Biochemist: The target is phosphoribosyl-AMP cyclohydrolase from Lachnospiraceae.

Target sequence: MQVSREPLLERHSMKKRLIWQRQLKSMNKSEQKKYRWAELKKLSDGLLPVVVQDNESNQVLMVAYMNEEAWNKTLETGTMTYYSRSRKELWIKGATSGHYQYVKSLYLDCDYDTLLAKVEQVGAACHTGSRSCFFHQVEK

Starting minibinder: QEEATYNRAHELFMTLRNRAQRAMNGDETVKPFKASEEEVLAFLASVVALGDREDYAEALRRLERFAAEQ

Structure prediction before any mutation:
């Protein structure tokens, strides 16, 4: 039995030149209540949990954390920036892989202690290559 | 290198685009543009056209100039 080996294919990701077209076309007017970082209820280490959801499919992609700098950077650029507790530094999602998360909307939960980010996800959210980090099923 | 030029241009493009969107939505915490909303949008469209041709060096030069002027 002869095993055929396919060439390693690049992941499906939006070409660089198309990203700007899509981000320009997606601009819209909407009513948004303005919240300041000080108004949010942070964890004891000063971080805010963020649930990240695919804006189109509603699939939950990952959970991460922000400090104030990550919050400000996210609002400034419209791309998700997180704080890595293990590295003790900011990380701009996609800066290395090209798998950026473009902010479509942000919501606070009822107690102002968790952020829901609905994003346009380029490629895989998980470092394993999976679209979502939530792929280990524990129960039916 | 070429990837560094793209990454710089991309960050500037997204920053200006997001500033424009926040201004359109009445966010008073963002610095207003000196240019009108129509002029900002036309400028961003012109940068997209450069990106379509993969002319990221020229896109970056224009983005930097516009950002400095605004």

Structural biologist: The structures are predictions, and every change in binding comes from a computational model assessing them rather than from measurement.

Biochemist: What does Y6I do to the binder?

Structural biologist: It ranks about the same. Tyr6, in the binder's first helix, lies against the target's Lys16 and Trp20. Isoleucine keeps Lys16 but loses Trp20, and small contacts come and go elsewhere, so the aromatic ring seems dispensable. The starting design remains the running best.

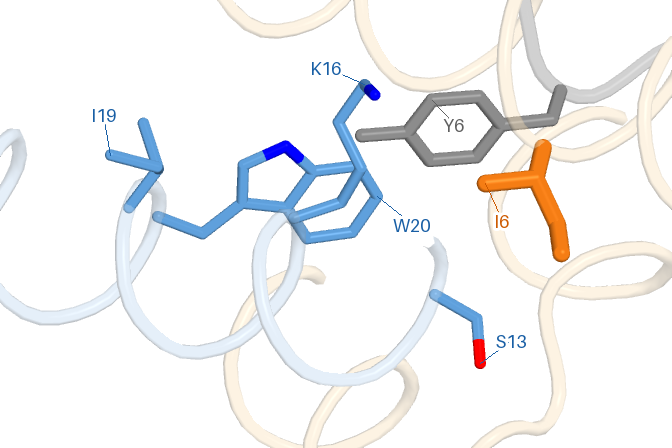
Y6I near target Ser13, Lys16, Ile19 and Trp20, with the old side chain gray, the new one orange and target residues blue. In every panel, a dashed line is a polar contact in that particular model; the text counts only contacts that most of the models share.

Biochemist: And H10L, one turn along that helix?

Structural biologist: Predicted binding hardly changes, so the mutation is not kept. The binder's His10 hydrogen-bonds to target Trp20 and Tyr102 and also touches Tyr100. Leucine instead rests against target Ile19 and Trp20, while binder Tyr6 gains hydrogen bonds to Trp20 and the Lys16 backbone. These gains may offset the losses.

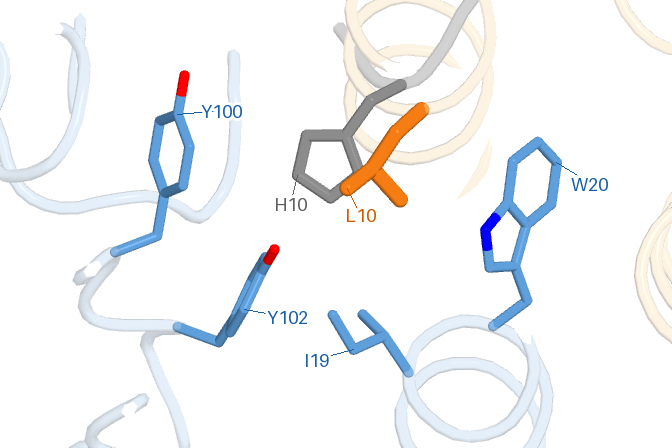
H10L with target Ile19, Trp20, Tyr100 and Tyr102.

Biochemist: What about H10L+A20V+Q21K?

Structural biologist: That variant ranks lower. In the running best, binder Ala20 grazes target Met27, while binder Gln21 leans on Met27 and hydrogen-bonds to the Asn28 backbone. The variant cannot be placed reliably, so its contacts are unknown. Since H10L alone is tolerated, suspicion falls on the other mutations or on the combination.

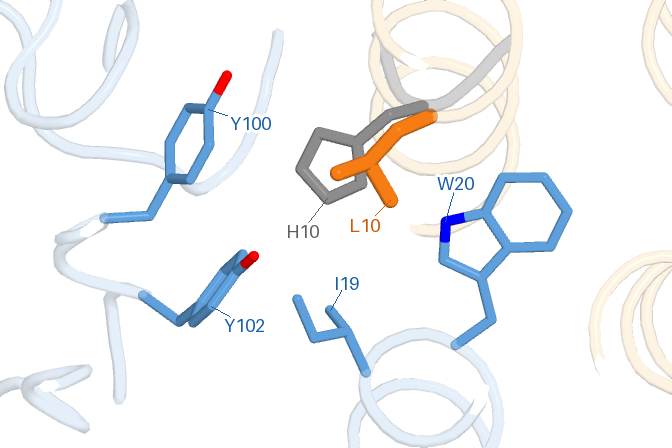
H10L near target Ile19, Trp20, Tyr100 and Tyr102, with the variant overlaid on the earlier pose.

Biochemist: How does F13D fare?

Structural biologist: It is predicted to bind more weakly. Phe13, in the binder's first helix, sits against the target's Trp20. No dependable arrangement emerges with aspartate, but a short, charged side chain is plausibly a poor substitute for a ring beside that large indole.

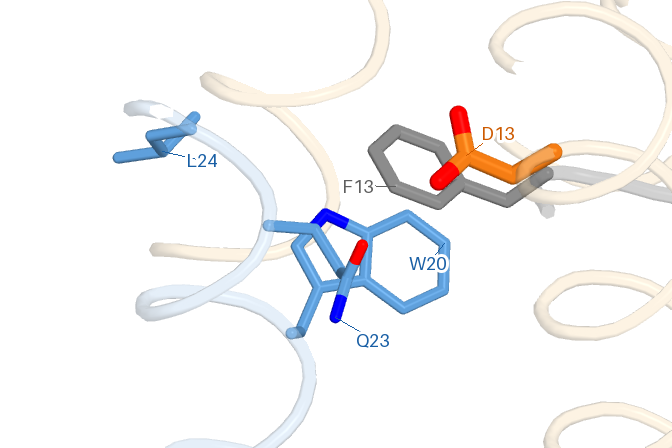
F13D beside target Trp20, Gln23 and Leu24.

Biochemist: Next door, what happens with M14W?

Structural biologist: The design ranks lower. The binder's Met14 fits among target Gln23, Thr79 and Tyr102. With tryptophan the docking becomes uncertain, perhaps because a rigid double ring cannot follow a space that suits flexible methionine.

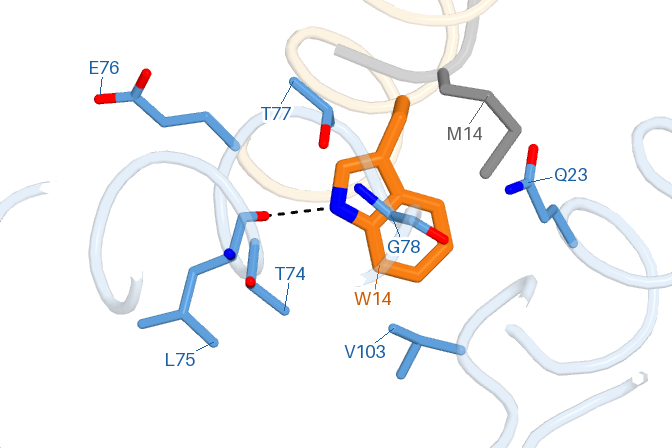
M14W with target Gln23, Thr74 through Gly78, and Val103.

Biochemist: And A9M+F13T+L44N?

Structural biologist: Weaker binding is predicted. Binder Ala9 and Phe13 both contact target Trp20, and Leu44, in the binder's second helix, meets target Leu24. The variant adds bulk at the first position and makes the other two polar. Any of these could disturb the nonpolar contact, and there is no trustworthy structure to separate them.

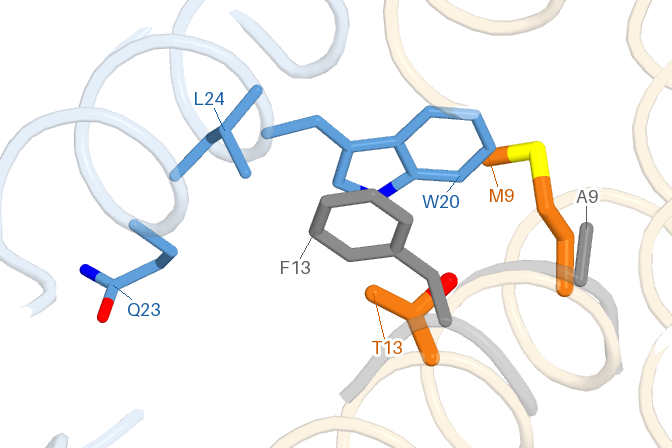
F13T and A9M near target Trp20, Gln23 and Leu24, with the variant overlaid on the earlier pose.

Biochemist: What does reversing a charge with R17E do?

Structural biologist: It ranks below the running best. Arg17, in the binder's first helix, stretches along target Gln23 and Met27, hydrogen-bonding to the Gln23 backbone and to Ser26. Glutamate's position is unresolved, but it is shorter and cannot donate a hydrogen bond to a backbone carbonyl, which may explain the drop.

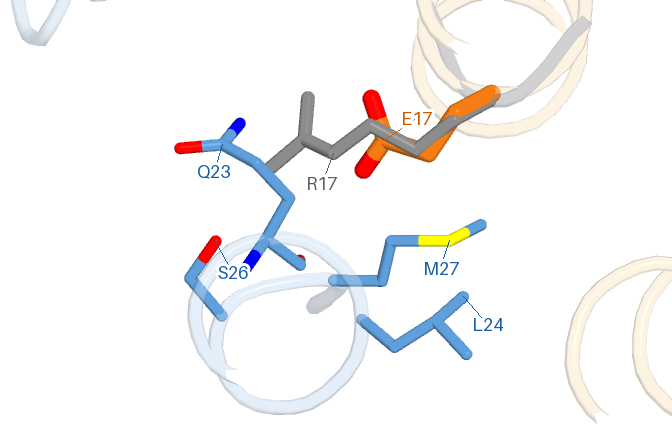
R17E among target Gln23, Leu24, Ser26 and Met27.

Biochemist: How about F13L+N18S+Q21Y?

Structural biologist: This variant is predicted to bind more weakly. Binder Asn18 normally hydrogen-bonds to the backbone of target Leu75 and nestles against Thr77 and Gly78, which shorter serine might not reach. The binder also gives up Phe13 beside target Trp20 and Gln21 beside target Asn28. The modelled complex is too uncertain to assign blame.

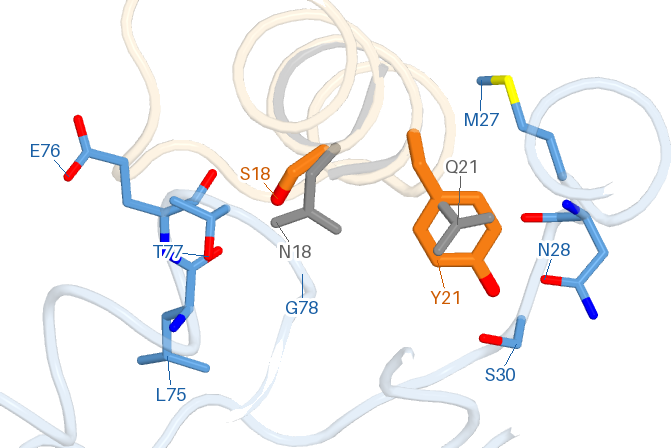
Q21Y and N18S near target Met27, Asn28, Ser30 and Leu75 through Gly78, with the variant overlaid on the earlier pose.

Biochemist: What does R17Y give?

Structural biologist: A lower rank, with no clear binding mode. Tyrosine can donate a hydrogen bond, but its stiff ring probably cannot copy the way the binder's arginine follows target Met27 while reaching both Gln23 and Ser26.

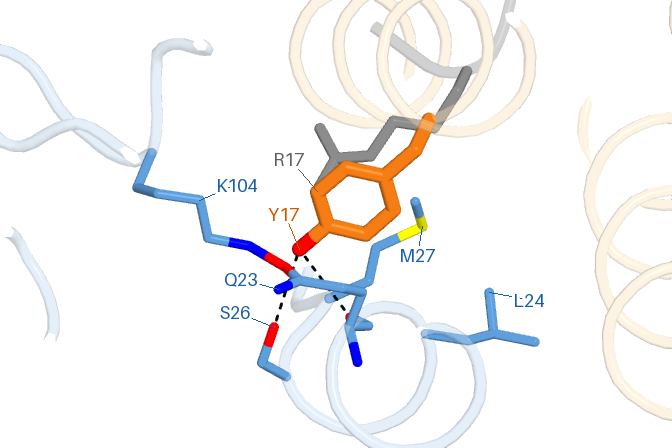
R17Y with target Gln23, Leu24, Ser26, Met27 and Lys104.

Biochemist: And F13H?

Structural biologist: It ranks level with the running best and is not carried forward. The binder shifts, so its His13 meets target Leu18 and Ile19 rather than Trp20. Binder Arg17 trades its hydrogen bond to target Ser26 for one to the target's Arg22 backbone. Histidine seems to be accommodated through a different fit, so it is no simple stand-in for phenylalanine.

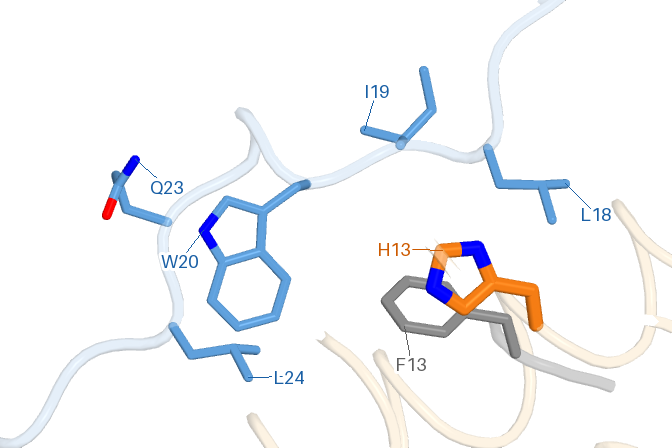
F13H with target Leu18, Ile19, Trp20, Gln23 and Leu24.

Biochemist: What does F13L do by itself?

Structural biologist: Predicted binding weakens. Binder Phe13's contact with target Trp20 gives way to an ill-defined complex, so being hydrophobic is apparently not enough here. With histidine tolerated and aspartate and leucine not, a flat ring may be what matters. This mutation could also account for the result of F13L+N18S+Q21Y, leaving its companions unjudged.

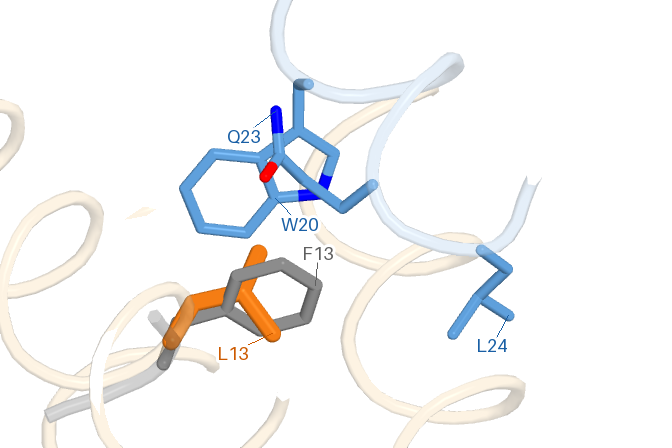
F13L beside target Trp20, Gln23 and Leu24.

Biochemist: How does R17F compare?

Structural biologist: It ranks lower than the running best, and its placement is doubtful. Phenylalanine's side chain cannot make the binder arginine's hydrogen bonds to target Gln23 and Ser26. Taken with glutamate and tyrosine, this suggests the site needs a long, flexible chain ending in hydrogen-bond donors.

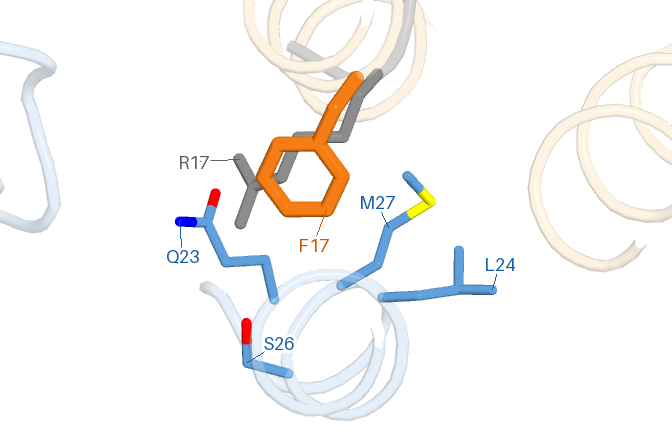
R17F among target Gln23, Leu24, Ser26 and Met27.

Biochemist: What about L44S, in the binder's second helix?

Structural biologist: The prediction is for weaker binding. Binder Leu44 makes a leucine-to-leucine contact with target Leu24, and the serine variant has no well-defined fit. A small polar residue may leave a gap at the interface or loosen the binder's own helices. The asparagine in A9M+F13T+L44N could have a similar cost.

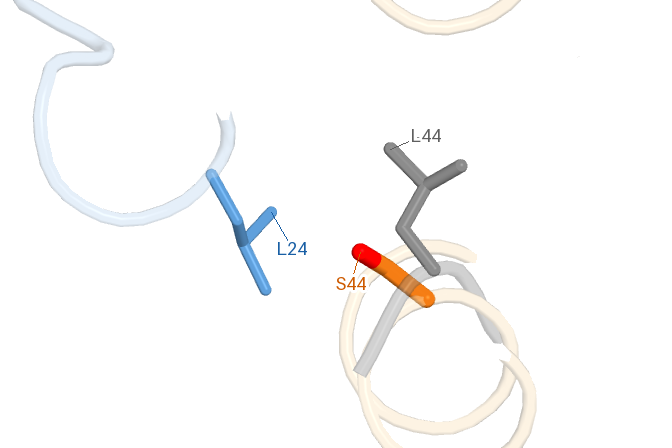
L44S beside target Leu24, with the variant overlaid on the earlier pose.

Biochemist: And T15I?

Structural biologist: It is predicted to bind far more tightly and becomes the running best. Thr15, in the binder's first helix, only brushes target Glu76 and Thr77. Isoleucine settles against both, and binder Arg22 gains contact with target Leu75. Swapping a hydroxyl for a larger nonpolar group probably fills slack here, since even polar target residues offer carbon atoms to rest on.

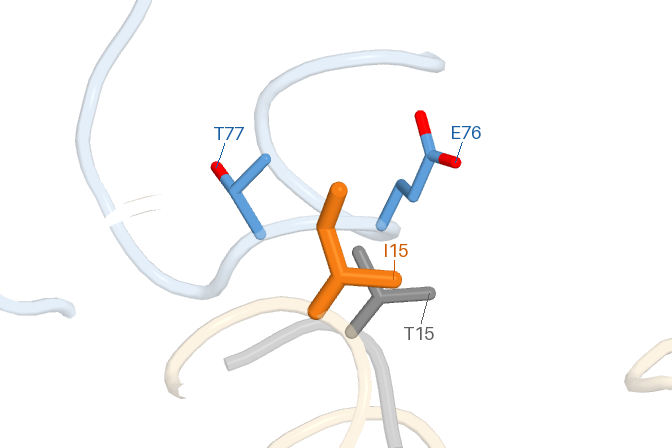
T15I beside target Glu76 and Thr77.

Biochemist: With Ile15 in place, what does T29L do?

Structural biologist: It ranks higher and takes over as the running best. Thr29, in the loop after the binder's first helix, has no consistent contact with the target. Leucine reaches the target's Arg36, and binder Met24 picks up target Asn28. Arginine's long carbon stem can partner a leucine, so the gain plausibly comes from extending the interface at its edge.

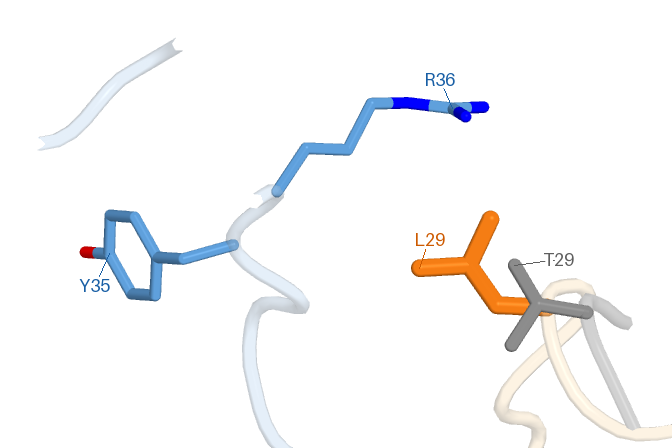
T29L near target Tyr35 and Arg36.

Biochemist: What happens when R22Q+Y56L+A59G is added?

Structural biologist: Predicted binding becomes much weaker, so the running best stands. Binder Arg22 touches target Leu75 and hydrogen-bonds to its backbone, whereas glutamine scarcely reaches it. In the binder's third helix, Tyr56 and Ala59 both contact target Trp20. Leu56 meets target Lys16 instead, and Gly59 makes no lasting contact and may also destabilize the helix. Binder Asn18 gains a hydrogen bond to the target's Glu76 backbone, evidently too little to compensate. Which mutation costs most is unclear.

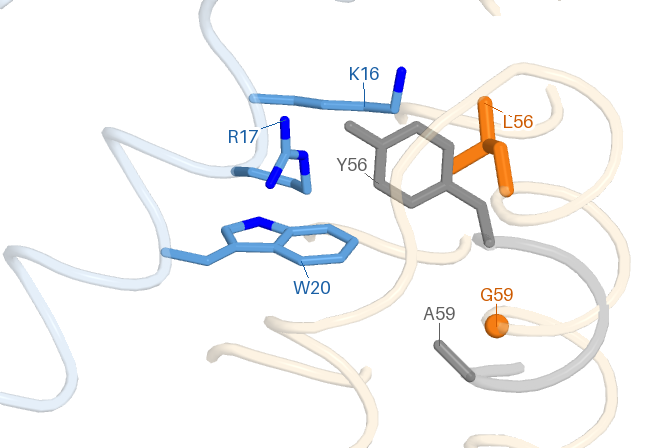
Y56L and A59G near target Lys16, Arg17 and Trp20.

Biochemist: And A23L+R53A+A59K?

Structural biologist: This variant ranks higher and becomes the running best. Binder position 23 stays clear of the target as either residue. In a binder loop, Arg53 has no steady partner, but Ala53 tucks against the target's Arg17, and removing a positive charge there might ease repulsion. Binder Lys59 has only a faint contact with target Trp20, less than alanine has. Around that same tryptophan, binder Tyr6 gains a hydrogen bond and Leu63 makes contact, while Val47 drops away. No single mutation can be given the credit.

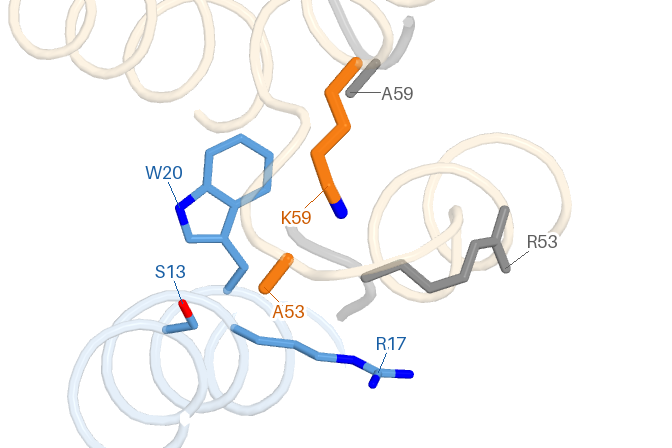
A59K and R53A near target Ser13, Arg17 and Trp20.

Biochemist: Which design is best overall?

Structural biologist: The one carrying T15I+A23L+T29L+R53A+A59K. It ranks far higher than the start, and its interface is predicted with confidence.

Final sequence: QEEATYNRAHELFMILRNRAQRLMNGDELVKPFKASEEEVLAFLASVVALGDAEDYAEKLRRLERFAAEQ

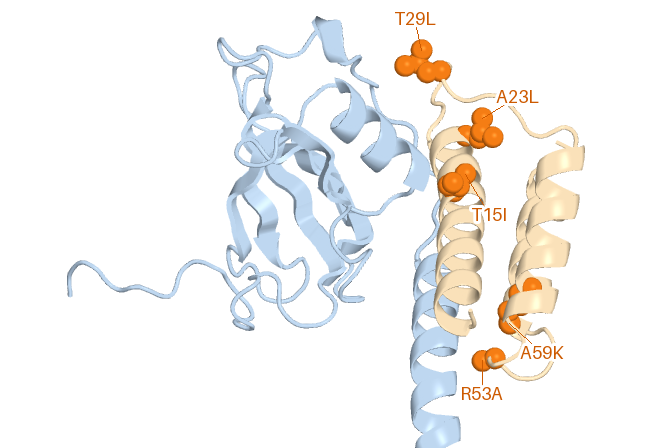
The whole final complex, with the target pale blue, the binder pale orange and side chains that differ from the start as orange spheres.

Biochemist: So what does this target want from a binder?

Structural biologist: The predictions favor a well-covered target Trp20, surrounded here by binder Tyr6, Ala9, His10, Phe13, Val48, Tyr56 and Leu63. Binder position 13 seems to need a ring, while positions 6 and 10 tolerate isoleucine and leucine, respectively. Nearby, the binder does best keeping flexible Met14 against target Gln23, Thr79 and Tyr102, hydrophobic Leu44 against target Leu24, and long Arg17 hydrogen-bonding to target Gln23 and Ser26. Binder Asn18, Gln21 and Arg22 also bond to the target's backbone, though their individual importance is unsettled.

The clearest predicted gains come from larger nonpolar side chains where contact is loose or absent: binder Ile15 on target Glu76 and Thr77, and binder Leu29 on target Arg36. On the binder, the predictions argue against aspartate or leucine at 13, tryptophan at 14, glutamate or aromatic rings at 17, serine at 44, and trimming positions 22, 56 and 59 together.